User: How can a small helical binder grip a surface where greasy side chains lie among polar and charged ones, many of them on loops? The target is PTS sugar transporter subunit IIA from Enterocloster citroniae.

Target sequence: MLTDLMTEDCIEINQLEQTWEGAIRCAGEILKRKGCVTSGYVEQMVEVVRENGPYIIVDEGVALAHARPSDGVKKIGMSLAVLKRPAYFEGIDKPVVLMFGLSAVDSDSHIELLSELSLLLKEEDLKEQINGCITEAQVIKYINFVLTKKQSGGGN

Starting 88-residue minibinder: SDEEEAERILERLERLGNKILKKIKESDDVDDYLEDFEEFVEILAELTKKFPRLLKTTKLNLGLYAMHSMKMEIEEKIEEKEEKAAAQ

Predicted complex (target, then binder):
Amino acid sequence: MLTDLMTEDCIEINQLEQTWEGAIRCAGEILKRKGCVTSGYVEQMVEVVRENGPYIIVDEGVALAHARPSDGVKKIGMSLAVLKRPAYFEGIDKPVVLMFGLSAVDSDSHIELLSELSLLLKEEDLKEQINGCITEAQVIKYINFVLTKKQSGGGN
Amino acid sequence: SDEEEAERILERLERLGNKILKKIKESDDVDDYLEDFEEFVEILAELTKKFPRLLKTTKLNLGLYAMHSMKMEIEEKIEEKEEKAAAQ
């Protein structure tokens, strides 16, 4: 599922945004460009963090921004903004370098995507390998390699 | 062992989360899933107290993420119910 959603045009590397709001908007604009969400959804991705705090930090250096399906999801999608420099949330000493964006049409699809993402996040050198990529094609190739390995490893 | 107990509790949390999400999709009546959501929050809080090393793990962080996602949907259902009542 994740390998089908993550294509080269869902990834933008070397993003210069240093604010957490800008990082979230970068991930959201990718989703909007792909036709996955409305402008209103992108703004809600930021607002949910303002209201609830940075619960979207799901691993060291990794955040997963989303809003409610009713806030303007058109279709399922995932994006990745790779930040050139870490972004920080106010009062939190936890840097973010990988900002994922997520749109899901219902809660079941949301959980399935989180499950696949957890497999990717188990890869020890994920951030280092992605930061070493100089093209979006390299990033997607690495992600697909990791996900294919994790699924095949269960089959051995 | 602590690892086996933590894994069992995480599996229970996952099943309960899936149950809540299914009910939210199928029902506009918050009473159908509010008690289950409160149980989810309690189990998650117990995990963080009993197994503090889990606080660094992706699984616990995704559980907190799911909790906030469910909370947002529940709050939306409550707002919709209040809006309909006010319109009548």

Model: It must bury nonpolar surface while giving polar groups partners to replace the water they lose. All structures and outcomes here are computed predictions, with no binding measured.

User: What does the first trial, binder Leu21 to Arg with Glu76 to Ile, do?

Model: It scores below the start, which remains the parent, meaning the best design so far. Helix 1 gains a charge and helix 3 loses one, but neither design is placed reliably on the target, so contacts cannot explain the difference.

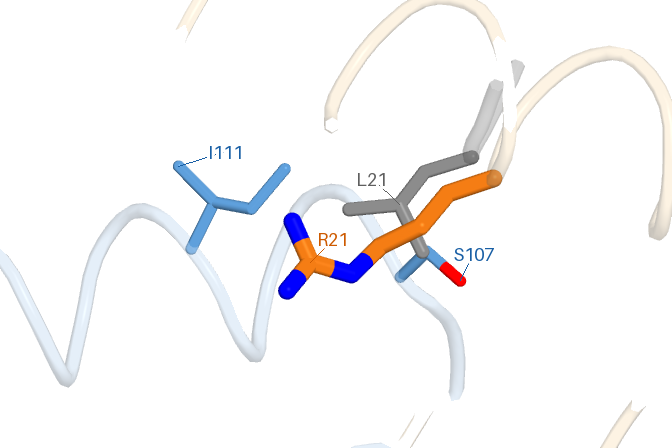
Leu21 to Arg near target Ser107 and Ile111, with the old side chain gray, the new one orange and target residues blue. Only one of the repeated predictions is pictured each time, with dashes for its possible hydrogen bonds; a bond that most other predictions lack is treated as absent in the text.

User: And Asn61 to Ile, in helix 3?

Model: Predicted binding is reduced. A branched hydrocarbon replaces an amide, still without a dependable binding position to interpret.

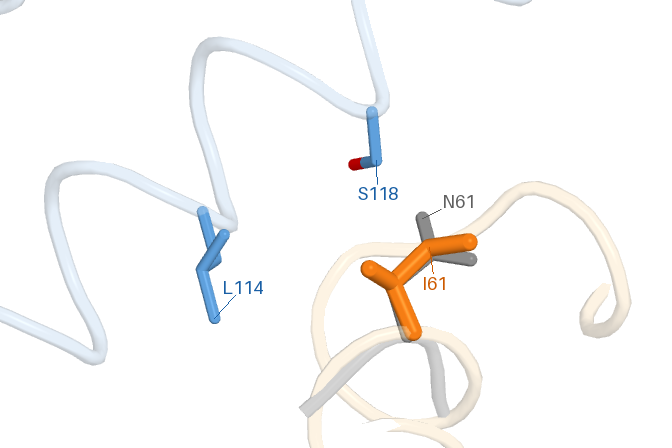
Asn61 to Ile near target Leu114 and Ser118, with the old binder overlaid on the new pose.

User: What about Leu55 to Val?

Model: Predicted binding is essentially unchanged, and the parent stays. The smaller side chain, in a binder loop, makes no consistent contact with the target.

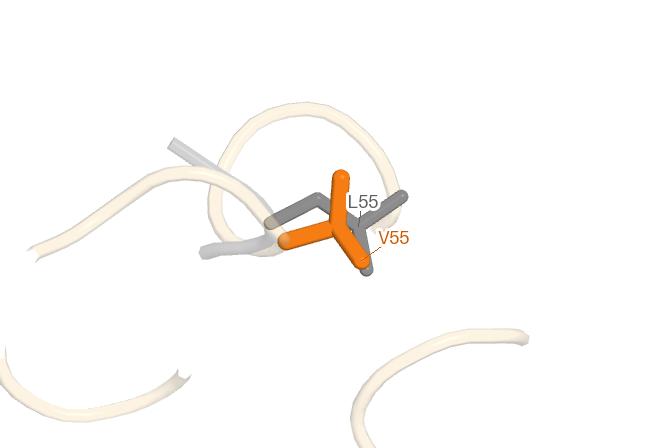
Leu55 to Val, with no target residue near enough to draw.

User: How about Phe51 to Gln with Met72 to Tyr?

Model: This scores far above the start and becomes the parent. The binder now has a defined position. Gln51, in helix 2, rests against target Tyr55 and hydrogen-bonds to its backbone. Tyr72, in helix 3, lies against target Val48, His66 and Arg68 and hydrogen-bonds to Asn52. Both add hydrogen-bonding groups that plausibly suit this mixed surface, but neither can be credited alone.

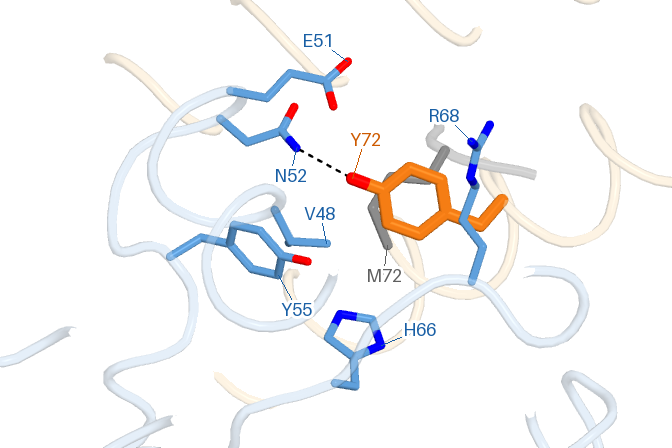
Met72 to Tyr among target Val48, Asn52, His66 and Arg68.

User: What follows from Tyr65 to His with Glu79 to Arg, both in helix 3?

Model: The pair scores about level with the parent and is not kept. Tyr65 nestles among target Tyr55, Ile56, Val58, Leu64, His66, Leu102 and Leu114, hydrogen-bonding to that leucine 64 backbone. The smaller histidine keeps this bond and loses Leu102 and Leu114, perhaps compensating through a new hydrogen bond to target His110. Neither residue at binder position 79 engages steadily.

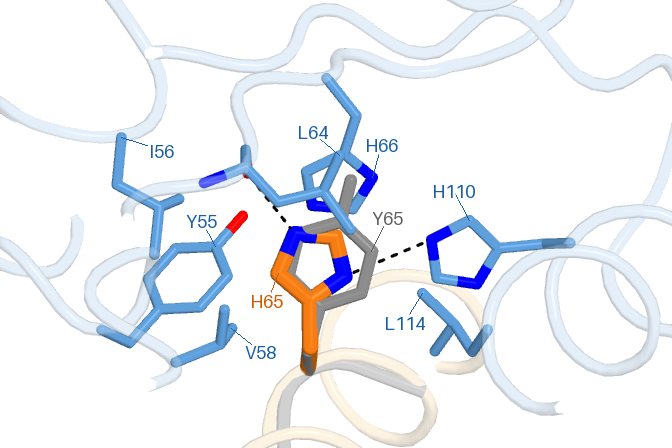
Tyr65 to His among target Tyr55, Val58, Leu64 and His110.

User: And Tyr65 to Asp with Glu75 to Gln?

Model: Predicted binding is greatly reduced, and the binder's placement becomes uncertain. Aspartate would put a charge in a largely nonpolar pocket, while glutamine cannot preserve Glu75's salt bridge to target Arg68. Either could be responsible.

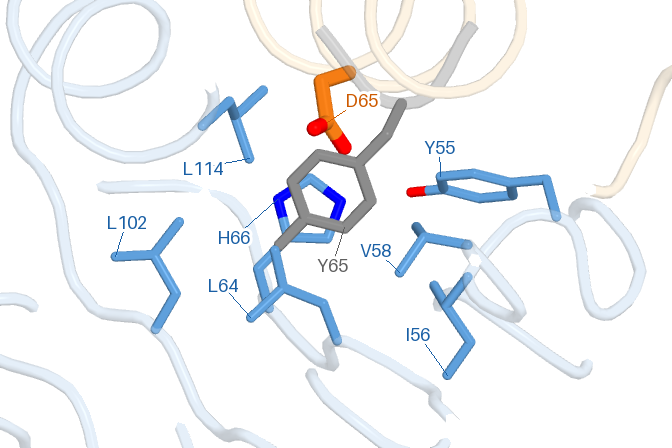
Tyr65 to Asp, overlaid on the parent's pose, near target Ile56, Leu64 and Leu102.

User: What if Tyr65 to His comes with Glu79 to Leu?

Model: Predicted binding is about the same, so the parent stands. His65 again trades target Leu102 and Leu114 for His110, and Leu79 finds no lasting partner. The pocket appears to tolerate a smaller ring that retains the backbone hydrogen bond.

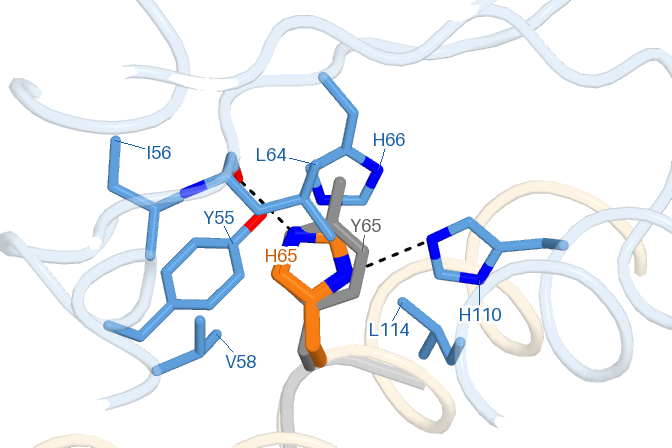
Tyr65 to His beside target Leu64, His66, His110 and Leu114.

User: How does Asn61 to Val with Ser69 to Asn fare?

Model: It scores far below the parent. Asn61 touches target Val58 and Ser69 touches target His110 in the parent, whereas the variant has no reliable placement. Branching at 61 or added bulk at 69 might disturb the fit of helix 3.

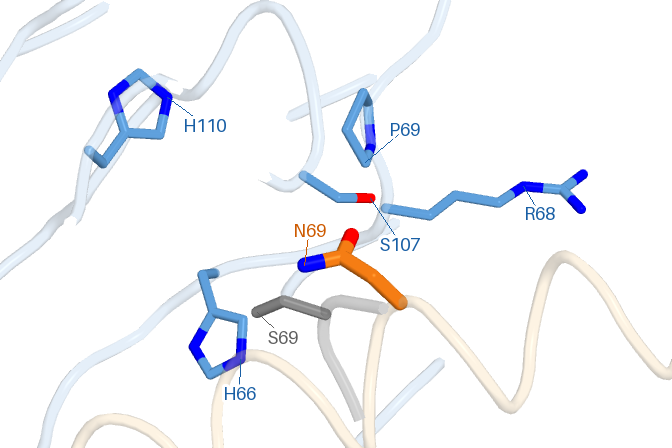
Ser69 to Asn near target His66, Ser107 and His110.

User: And binder Leu64 to Asp with His68 to Glu?

Model: Predicted binding drops sharply. Both original helix 3 residues lean on target Tyr55, with His68 also meeting target Asn52. Carboxylates probably cover that aromatic ring poorly, and no convincing complex emerges.

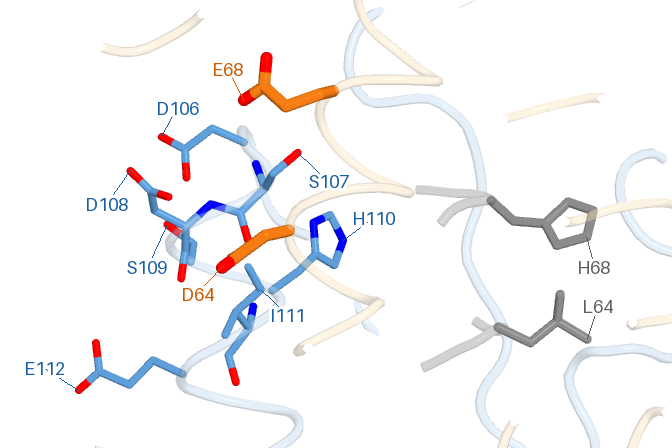
Leu64 to Asp and His68 to Glu, overlaid on the parent's pose, with target Asp106 through Glu112.

User: What does Leu62 to Lys do alone?

Model: The variant scores far below the parent. Leu62, in helix 3, sits against target Val58 and Ser118, and with lysine the binder loses its defined position. The likely cost is partly burying a charge where a hydrocarbon fits.

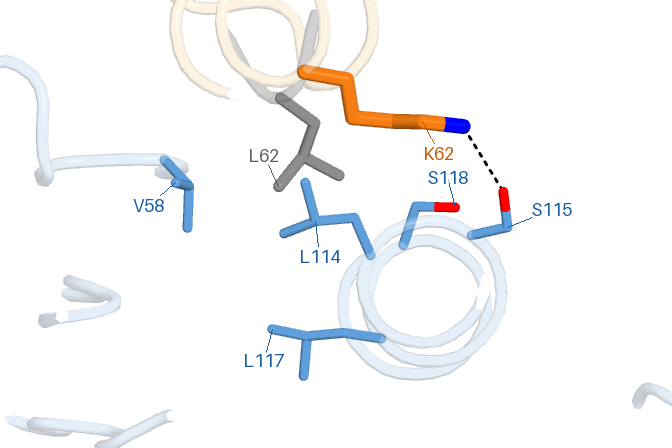
Leu62 to Lys near target Val58, Leu117 and Ser118.

User: And Tyr72 to Gln?

Model: Predicted binding is greatly reduced, with no trustworthy arrangement remaining. Glutamine can form hydrogen bonds, but presumably offers too little nonpolar surface to replace the ring against target Val48, His66 and Arg68.

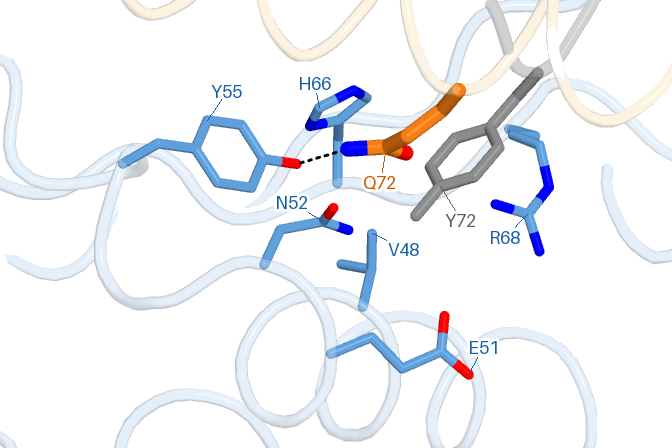
Tyr72 to Gln among target Val48, Asn52, His66 and Arg68.

User: What about Tyr72 to Arg with Glu73 to Arg?

Model: This also falls far below the parent. The placement becomes unclear, and with it go Tyr72's packing and Glu73's hydrogen bond to target Ser107. Repulsion from target Arg68 may contribute, though the substitutions' effects cannot be separated.

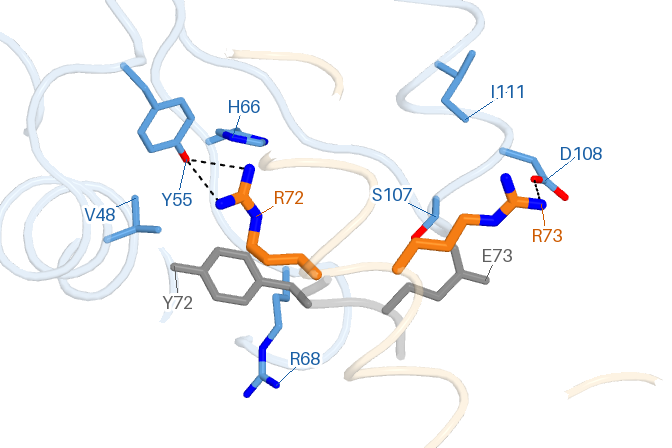
Tyr72 to Arg and Glu73 to Arg near target Val48, Arg68 and Ser107.

User: How about His68 to Trp with Ser69 to Asn?

Model: Predicted binding is reduced. Trp68 still meets target Asn52 and Tyr55, and Asn69 adds a hydrogen bond to target His66. However, binder Gln51 loses its packing against target Tyr55, binder Tyr65 leaves target Leu102, and binder Lys71 loses its hydrogen bond to target Asn52. The larger side chains may nudge their neighbours out of place.

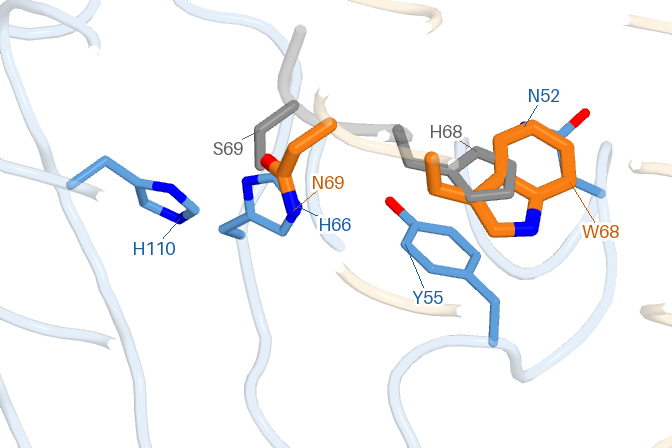
His68 to Trp and Ser69 to Asn beside target Asn52, Tyr55, His66 and His110.

User: And Tyr65 to Trp?

Model: It scores above the parent and replaces it. Tryptophan keeps all of tyrosine's partners, including the hydrogen bond to the backbone of target Leu64, and also reaches target His110. Its larger ring seems to fill the pocket better while still supplying a hydrogen-bond donor. Binder Tyr72 also gains a hydrogen bond to target Tyr55.

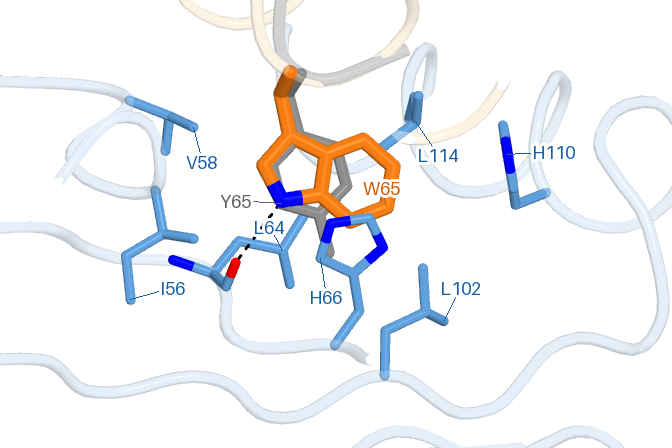
Tyr65 to Trp among target Leu64, Leu102, His110 and Leu114.

User: What does Asn61 to Arg do?

Model: Predicted binding is effectively unchanged, so it is not adopted. Either side chain rests on target Val58, and the added charge forms no salt bridge.

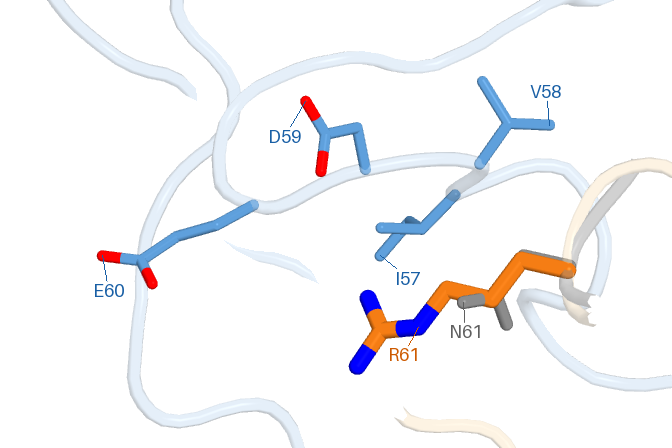
Asn61 to Arg near target Ile57, Val58, Asp59 and Glu60.

User: And Asn61 to Arg together with Tyr72 to Met?

Model: Predicted binding is improved, and both are kept. Arg61 still touches target Val58. Met72 gives up the hydrogen bonds to target Asn52 and Tyr55, but retains Val48, His66 and Arg68 and adds Ala67. Target Arg68 also gains packing from binder Glu75 and a salt bridge with binder Glu79. Since Arg61 alone is neutral, the gain points to methionine, at least in this setting, perhaps because its flexible nonpolar chain fits more closely.

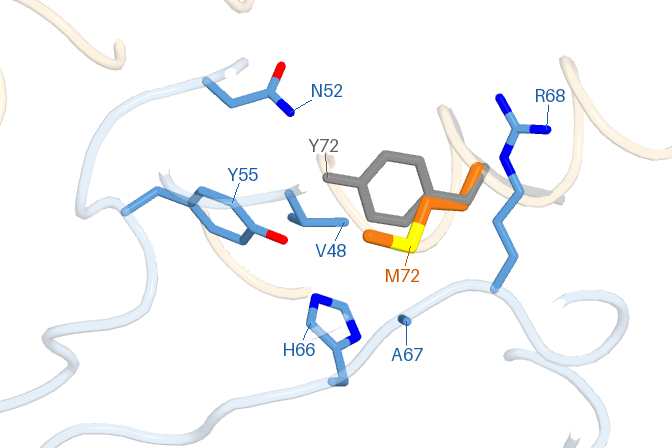
Tyr72 to Met among target Val48, His66, Ala67 and Arg68.

User: Which design is best overall?

Model: That one, which scores far above the start and has a confidently predicted interface. It carries Phe51 to Gln, Asn61 to Arg and Tyr65 to Trp, with position 72 back at its original methionine.

Final sequence: SDEEEAERILERLERLGNKILKKIKESDDVDDYLEDFEEFVEILAELTKKQPRLLKTTKLRLGLWAMHSMKMEIEEKIEEKEEKAAAQ

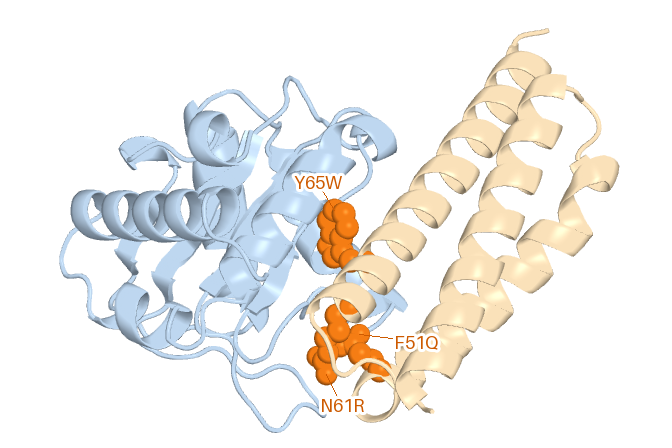
The final complex, with the target pale blue, the binder pale orange and side chains that differ from the start as orange spheres.

User: So what does this target want from a binder?

Model: The predictions favor an interface carried by helix 3, with a nonpolar centre and polar edges. Binder position 65 suits a ring that can donate a hydrogen bond, with tryptophan the best of those tried. Position 72 favors substantial nonpolar surface, from methionine or tyrosine. Binder Leu62 covers target Val58, while binder Leu64 and His68 cover target Tyr55.

Around that centre, binder Gln51 hydrogen-bonds to the backbone of target Ile57. Binder Thr58, Lys71, Glu73 and Glu76 hydrogen-bond to target Asp59, Asn52, Ser107 and Ser70, respectively, and binder Glu75 and Glu79 pair with target Arg68.

The predictions argue against lysine at binder position 62 and glutamine at 72. Less certainly, because the substitutions come in pairs, they disfavor acids at 64, 65 and 68, arginines at 72 and 73, and extra bulk at 68 and 69.